Designing a nanobody against an acidic helix of Ribonuclease Z

How does a binder grip a helix that is both greasy and acidic? This site on Ribonuclease Z from Capnocytophaga sets isoleucines and a leucine among aspartates and glutamates. A nanobody must cover the hydrocarbon without leaving buried carboxylates short of polar partners. All structures and binding effects here come from computation, not from measurement.

The target sequence is: MSTKIITIKKSELSDFVNTFKDKEELKSTHIILDLSEIKDLETKDLIPFVEISKYHTKKNKKSLVIVSEEITYGNIPNEINLTPTIQEAKDVIEIEDIQRDLGF

The starting nanobody is: QVQLQESGGGLVQPGGSLRLSCAASGFTFSNAVLSWVRQAPGEGREWVSDILRSGGSTYYADSVKGRFTIARDNVKNTLYLLMDSLKSDDTAVYYCARAERDEEKDGYNHYWGQGTQVTVSS

In silico complex, binder last:
């Protein structure tokens, strides 16, 4: 239903992950985390997001999708939804929402 | 109204290829999110692939990535699944599926074809 687009700096990644579960307003919304302005983003920077991605998907029944063009290679954990653009992130959310409605 | 009809299934040897087709009518094809879903004997349904509006982004289950290709032809109102390097585990009835947003129930209406059998056997 609702989707929130959040933009943060590289220096804010750790705080976002560590405080995610405390942010009541995020529990009822799909989340697009727009990291497209971070030009030195690496796969290792996304590893901490595995836990909150699983939490948001499984407990809150909502999608969390990360947007970046800097990471295009394999070795991304399966729990991380990564897309190169915000439009593709919205498309992933729609697909996941359809699948949740079907009970997948 | 909404009609989805799959074809192109059959018996094929491991390593073989097939192209499935889904003829669609009763809705604006180019605006639809379309999917392939399969069901193996005695199993639940398994999501295989999605294609978004107007030939947009495509998505695949891990079990078929690199081997299957979803495509759409908005002129012929036809959805395709191109299957290469088939394995015995791909044996299933394959369904073409459409979801339509239903704002009244805050959910989706789901439409399915009759299915087409794919059997991969040595």
């Amino acid at each position: 239903m609702s989707t929130k687009i959040i933009t943060i700096k590289k220096s804010e990644l750790s705080d976002f992950v560590n405080t995610f579960k405390d942010k009541e307003e995020l529990k009822s919304t799909h989340i697009i985390l727009d990291l497209s302005e971070i030009k030195d983003l690496e796969t290792k920077d996304l590893i901490p997001f595995v836990e909150i991605s699983k939490y948001h998907t499984k407990k809150n029944k909502k999608s969390l999708v990360i947007v970046s063009e800097e990471i295009t290679y394999g070795n991304i954990p399966n729990e991380i939804n990564l897309t190169p653009t915000i439009q593709e992130a919205k498309d992933v959310i729609e697909i996941e929402d359809i699948q949740r409605d079907l009970g997948f | 109204q909404v009609q989805l009809q799959e074809s192109g299934g059959g018996l094929v040897q491991p390593g073989g290829s097939l192209r499935l087709s889904c003829a669609a009518s009763g809705f604006t094809f180019s605006n639809a999110v379309l999917s392939w879903v399969r069901q193996a004997p005695g199993e639940g349904r398994e999501w295989v692939s999605d294609i978004l509006r107007s030939g947009g982004s495509t998505y695949y289950a891990d079990s078929v990535k690199g081997r299957f290709t979803i495509a759409r032809d908005n002129v012929k109102n036809t959805l395709y699944l191109l299957m290469d390097s088939l394995k015995s585990d791909d044996t299933a009835v394959y369904y073409c599926a459409r979801a339509e947003r239903d704002e009244e129930k805050d959910g989706y209406n789901h439409y399915w074809g009759q299915g087409t059998q794919v059997t991969v056997s040595s």

Numbering runs sequentially along each chain, without an antibody scheme. At the start, the binder's CDR2 loop meets the helix between target Glu88 and Gln99, CDR1 touches target Ile98, CDR3 covers target Asp97 to Leu102, and the framework reaches target Phe104. Each design modifies the baseline, the best design so far.

What happens if CDR3 takes Arg101 to Lys and Tyr108 to Arg? Predicted affinity decreases. In the baseline, binder Arg101 only grazes target Met1, while Tyr108 lies against target Asp97, Ile98 and Asp101 and hydrogen bonds to both aspartates. Losing the ring is the likelier cause, but the variant cannot be placed reliably, so its contacts are unknown.

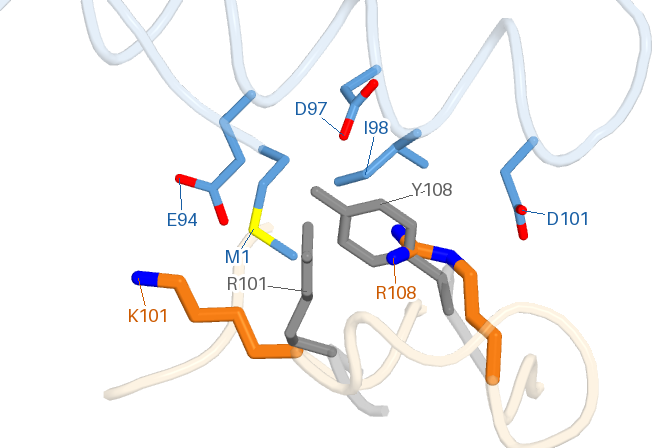
Tyr108 to Arg and Arg101 to Lys are overlaid on the earlier pose, with old side chains gray, new ones orange, and target Met1, Asp97, Ile98 and Asp101 blue. In every panel, a dashed line is a polar contact in that particular model; a bond that most other predictions lack is treated as absent in the text.

How does Val33 to Tyr, in CDR1, fare? It is about level by the score and is not kept. Valine touches only target Ile98, whereas tyrosine also reaches Glu94 and Ile95 and hydrogen bonds to Asp91. Binder Tyr108 gains a hydrogen bond to target Glu94, but binder Arg53 loses its salt bridge there, so the gains and the loss may cancel.

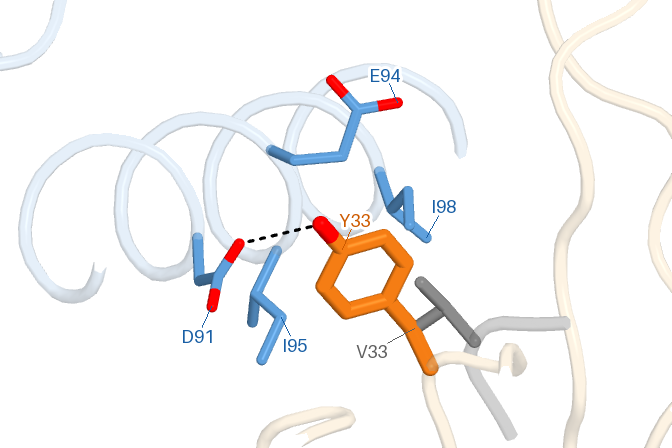
Val33 to Tyr is shown with target Asp91, Glu94, Ile95 and Ile98.

What about Tyr108 to Gln alone? This is predicted to impair binding. No dependable pose emerges, but glutamine can still hydrogen bond, which suggests that it is missing the ring's broad contact with target Asp97, Ile98 and Asp101.

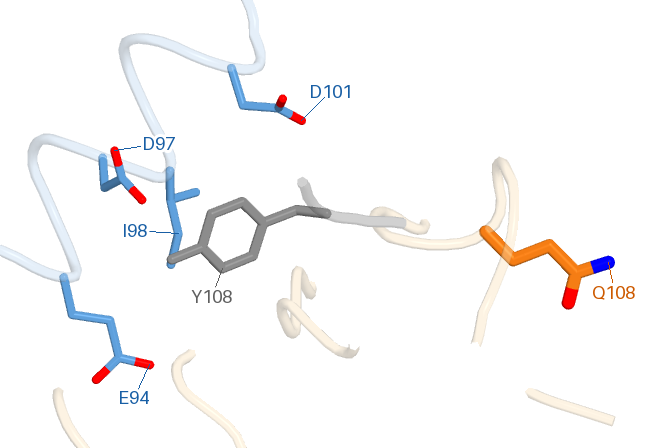
Tyr108 to Gln is overlaid on the earlier pose beside target Asp97, Ile98 and Asp101.

Suppose CDR3 takes Arg101 to Trp and His110 to Phe? The pair is expected to hurt. Binder His110 touches target Leu102 and hydrogen bonds to target Asp101, a bond phenylalanine cannot make. That may matter more than the change near target Met1, though the new arrangement is uncertain.

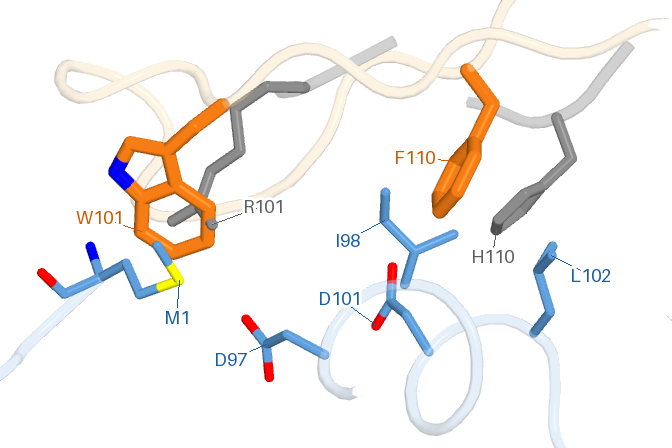
His110 to Phe and Arg101 to Trp appear with target Met1, Asp101 and Leu102.

What does Leu52 to Ala do in CDR2? Predicted affinity increases, and this design becomes the baseline. Leucine touches target Asp91 and Ile95, while alanine keeps only Asp91, so the contacts alone do not explain the gain. Perhaps the smaller side chain relieves crowding beside the carboxylate.

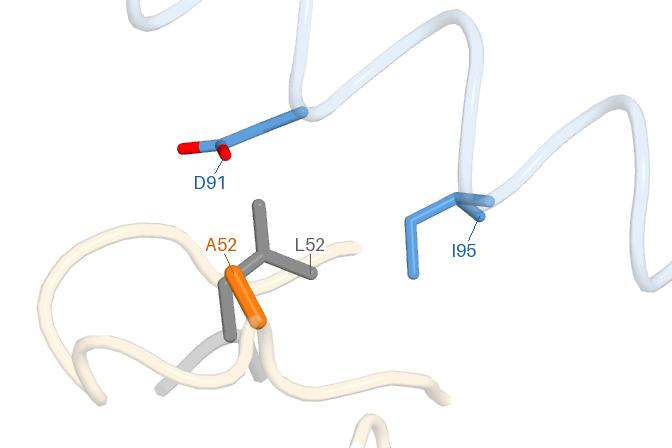
Leu52 to Ala is shown with target Asp91 and Ile95.

With Ala52 in place, how do Arg53 to Asn in CDR2 and Tyr108 to Arg fare? The design is far inferior by the score. Its pose is unresolved, but neutral asparagine cannot keep the salt bridge to target Glu94, and the ring over target Ile98 is gone too. Either loss could contribute.

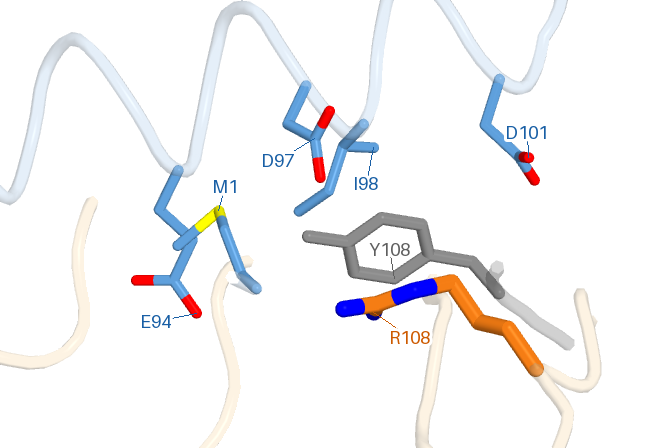
Tyr108 to Arg is overlaid on the earlier pose near target Glu94, Asp97, Ile98 and Asp101.

What follows from Arg53 to Tyr with His110 to Arg? Predicted affinity decreases sharply, and no convincing complex is found. The substitutions replace the partners of target Glu94 and Asp101. Even against an acidic helix, an arginine added elsewhere apparently does not make up for them.

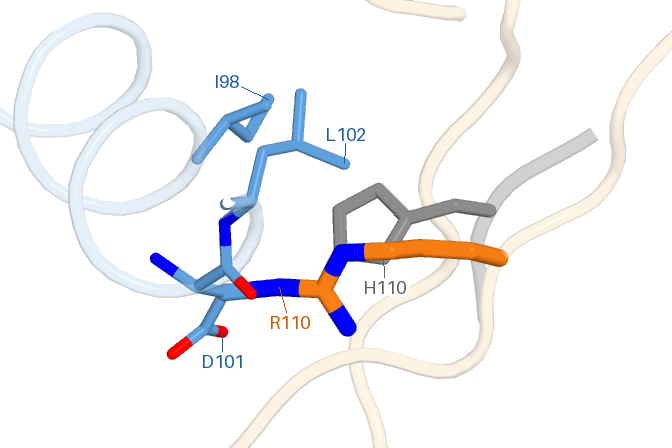
His110 to Arg appears with target Ile98, Asp101 and Leu102.

How about Ser57 to Lys in CDR2, together with Tyr108 to Asn? They are expected to hurt badly. In this baseline, Ser57 hydrogen bonds to target Asp91. Lysine could pair with that acid in principle, but there is no trustworthy pose to check, and the binder also loses its CDR3 tyrosine contacts.

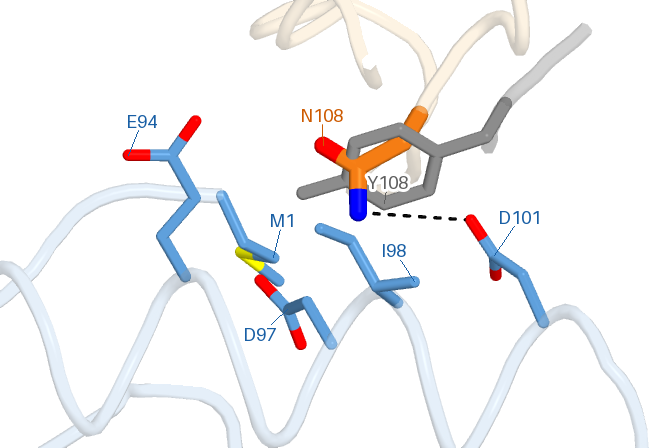
Tyr108 to Asn is shown with target Glu94, Asp97, Ile98 and Asp101.

And Tyr108 to Asn by itself? It too is predicted to impair binding greatly, so a large loss does not require Lys57. The binder again has no settled position. Asparagine is probably too small to span target Asp97, Ile98 and Asp101 as tyrosine does.

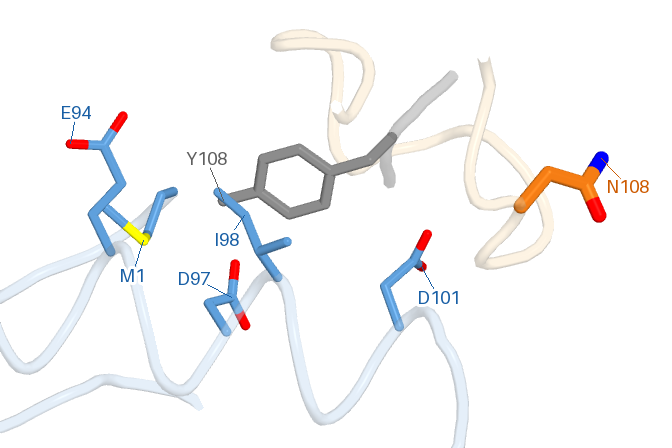
Tyr108 to Asn is overlaid on the earlier pose beside target Asp97, Ile98 and Asp101.

What if Val33 to Tyr is paired with Gly55 to Thr in CDR2? Together they are predicted to improve binding, and both join the baseline. Glycine has no consistent contact, whereas threonine nestles against target Gln87, Glu88 and Asp91, hydrogen bonding to Asp91 through both backbone and side chain. Binder Ser54 gains a hydrogen bond to target Gln87. Tyr33 covers target Ile95 and Ile98 but gives up the Glu94 contact that valine has by now, and binder Arg53 rests against that glutamate. The contacts point toward Thr55, though it is not tested alone.

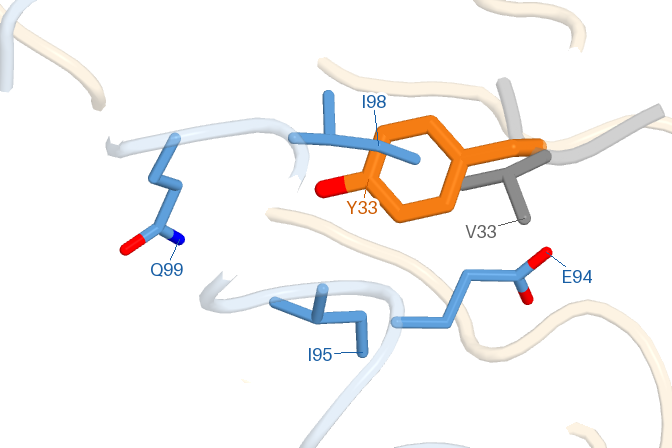
Val33 to Tyr appears with target Glu94, Ile95, Ile98 and Gln99.

Where do Ser54 to Tyr in CDR2 and Arg101 to Trp lead? This design is superior by the score, and both substitutions are kept. Tyr54 exchanges the bond to target Gln87 for packing against Lys90 and Asp91, and the backbones of binder residues 53 and 54 now both bond to Asp91. Trp101 leans on target Met1, replacing the salt bridge to target Asp97 that arginine makes in the preceding baseline. Binder Asp50 also loses its bond to target Gln99. A closer fit around Asp91 may outweigh these losses, but the credit cannot be divided.

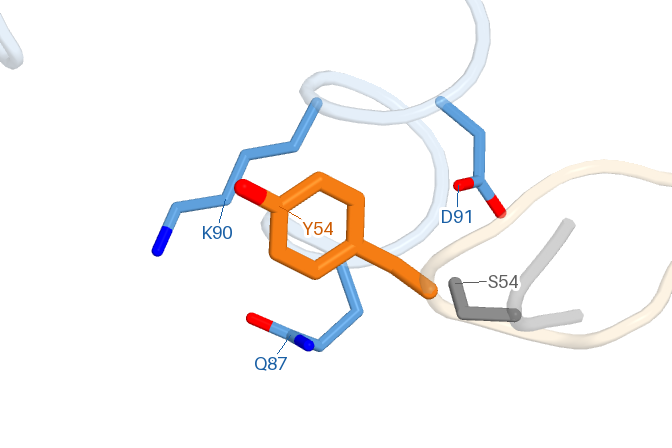
Ser54 to Tyr is shown with target Gln87, Lys90 and Asp91.

What is the effect of Arg53 to Thr with His110 to Phe? Predicted affinity decreases steeply. Thr53 lets go of target Glu94 and Asp91, and neighboring Tyr54 loses its backbone bond to Asp91 and its contact with Lys90. Phe110 touches target Ile98, Asp101 and Leu102 but makes no hydrogen bond. New contacts from binder Tyr33 to target Asp91 and Glu94 seem unable to compensate.

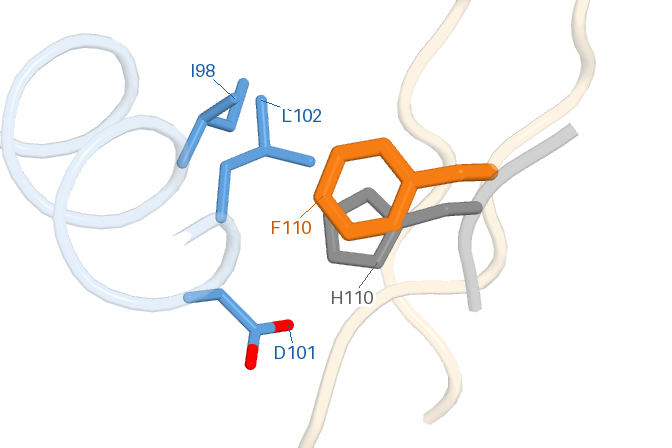
His110 to Phe appears with target Ile98, Asp101 and Leu102.

Suppose the binder takes Asp50 to Tyr in CDR2 and Tyr108 to Met? The result is much inferior by the score and cannot be positioned with confidence. Methionine lacks both the ring and the hydroxyl that suit target Asp97 and Ile98, while tyrosine may crowd the spot where Asp50 meets target Ile95.

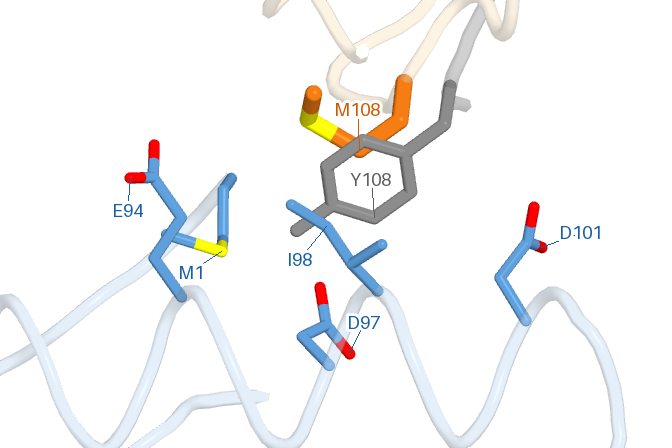
Tyr108 to Met is overlaid on the earlier pose near target Asp97, Ile98 and Asp101.

What happens with Ala52 to Leu and Thr55 to Gly, both starting residues? The pair is expected to hurt considerably. Leucine regains target Ile95, but glycine loses all of threonine's contacts, and binder Arg53 loses its backbone bond to target Asp91. The bonds around Asp91 appear to be worth more than extra hydrophobic contact.

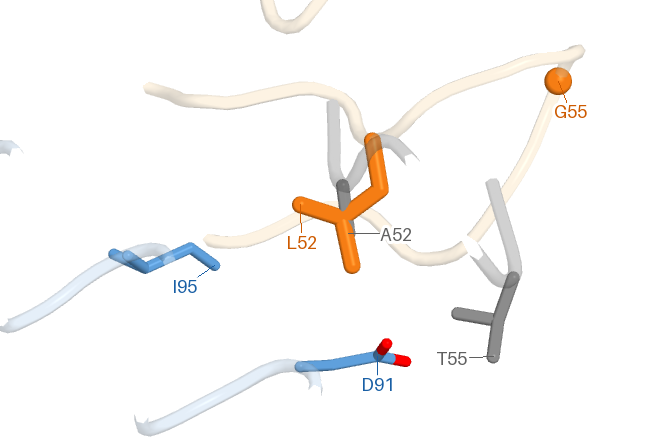
Thr55 to Gly and Ala52 to Leu are shown with target Asp91 and Ile95, the old binder overlaid on the new pose.

How does Ala52 to Leu fare alongside Ala99 to Val in CDR3? This is predicted to impair binding severely, leaving the pose undetermined. The two alanines sit against target Asp91 and Ile98 respectively, where larger groups may not fit. Leucine is already disfavored at 52, so valine's share is unknown.

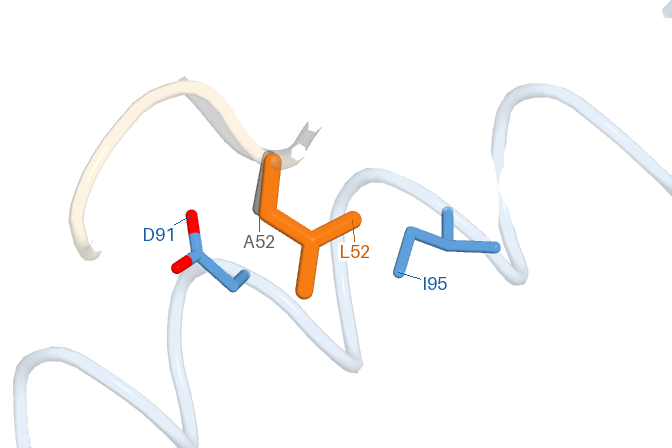
Ala52 to Leu appears with target Asp91 and Ile95.

What about Arg53 to Thr with Trp101 to Ser? Predicted affinity decreases greatly. Thr53 again loses target Glu94 and Asp91, while Ser101 leaves target Met1 and merely brushes Glu94. Binder Val37 also parts from target Phe104. The missing salt bridge is a plausible cause, though not an isolated one.

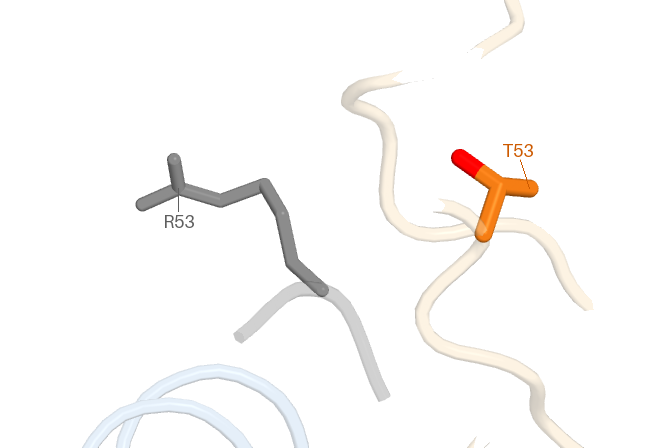
Arg53 to Thr is shown with the old binder overlaid on the new pose and no target residue near enough to draw.

The best design carries Val33 to Tyr, Leu52 to Ala, Ser54 to Tyr, Gly55 to Thr and Arg101 to Trp. It is far superior to the start by the score, and its interface is predicted with moderate confidence.

Its sequence is: QVQLQESGGGLVQPGGSLRLSCAASGFTFSNAYLSWVRQAPGEGREWVSDIARYTGSTYYADSVKGRFTIARDNVKNTLYLLMDSLKSDDTAVYYCARAEWDEEKDGYNHYWGQGTQVTVSS

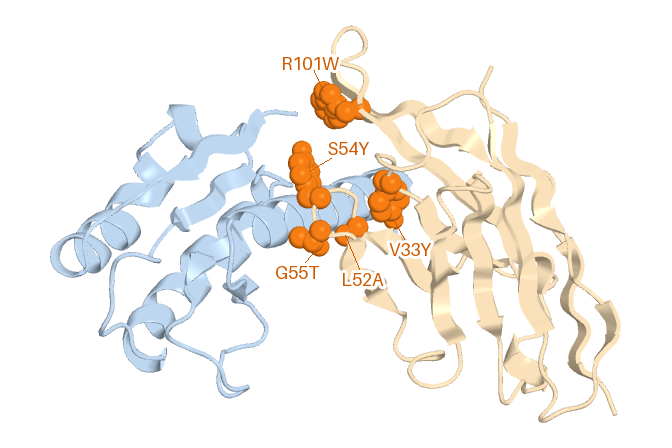
The whole complex shows the target in pale blue and the binder in pale orange, with substituted side chains as orange spheres.

What, then, does this target want? The predictions favor a CDR2 that surrounds target Asp91 with hydrogen bond donors, with a small alanine at 52, tyrosine at 54 and threonine at 55. They favor binder Arg53 opposite target Glu94 and binder His110 opposite target Asp101, although neither is changed alone. The clearest preference is for binder Tyr108, which combines a broad ring with a hydrogen bond to target Asp97.

In the modelled complex, binder Tyr33, Tyr59 and Ala99 cover the target's Ile95 and Ile98, while framework Val37, Arg45, Trp47 and Trp112 cover its Leu102 and Phe104. The predictions argue against leucine's bulk at 52, against replacing Tyr108, and against giving up a carboxylate's polar partner merely to add packing.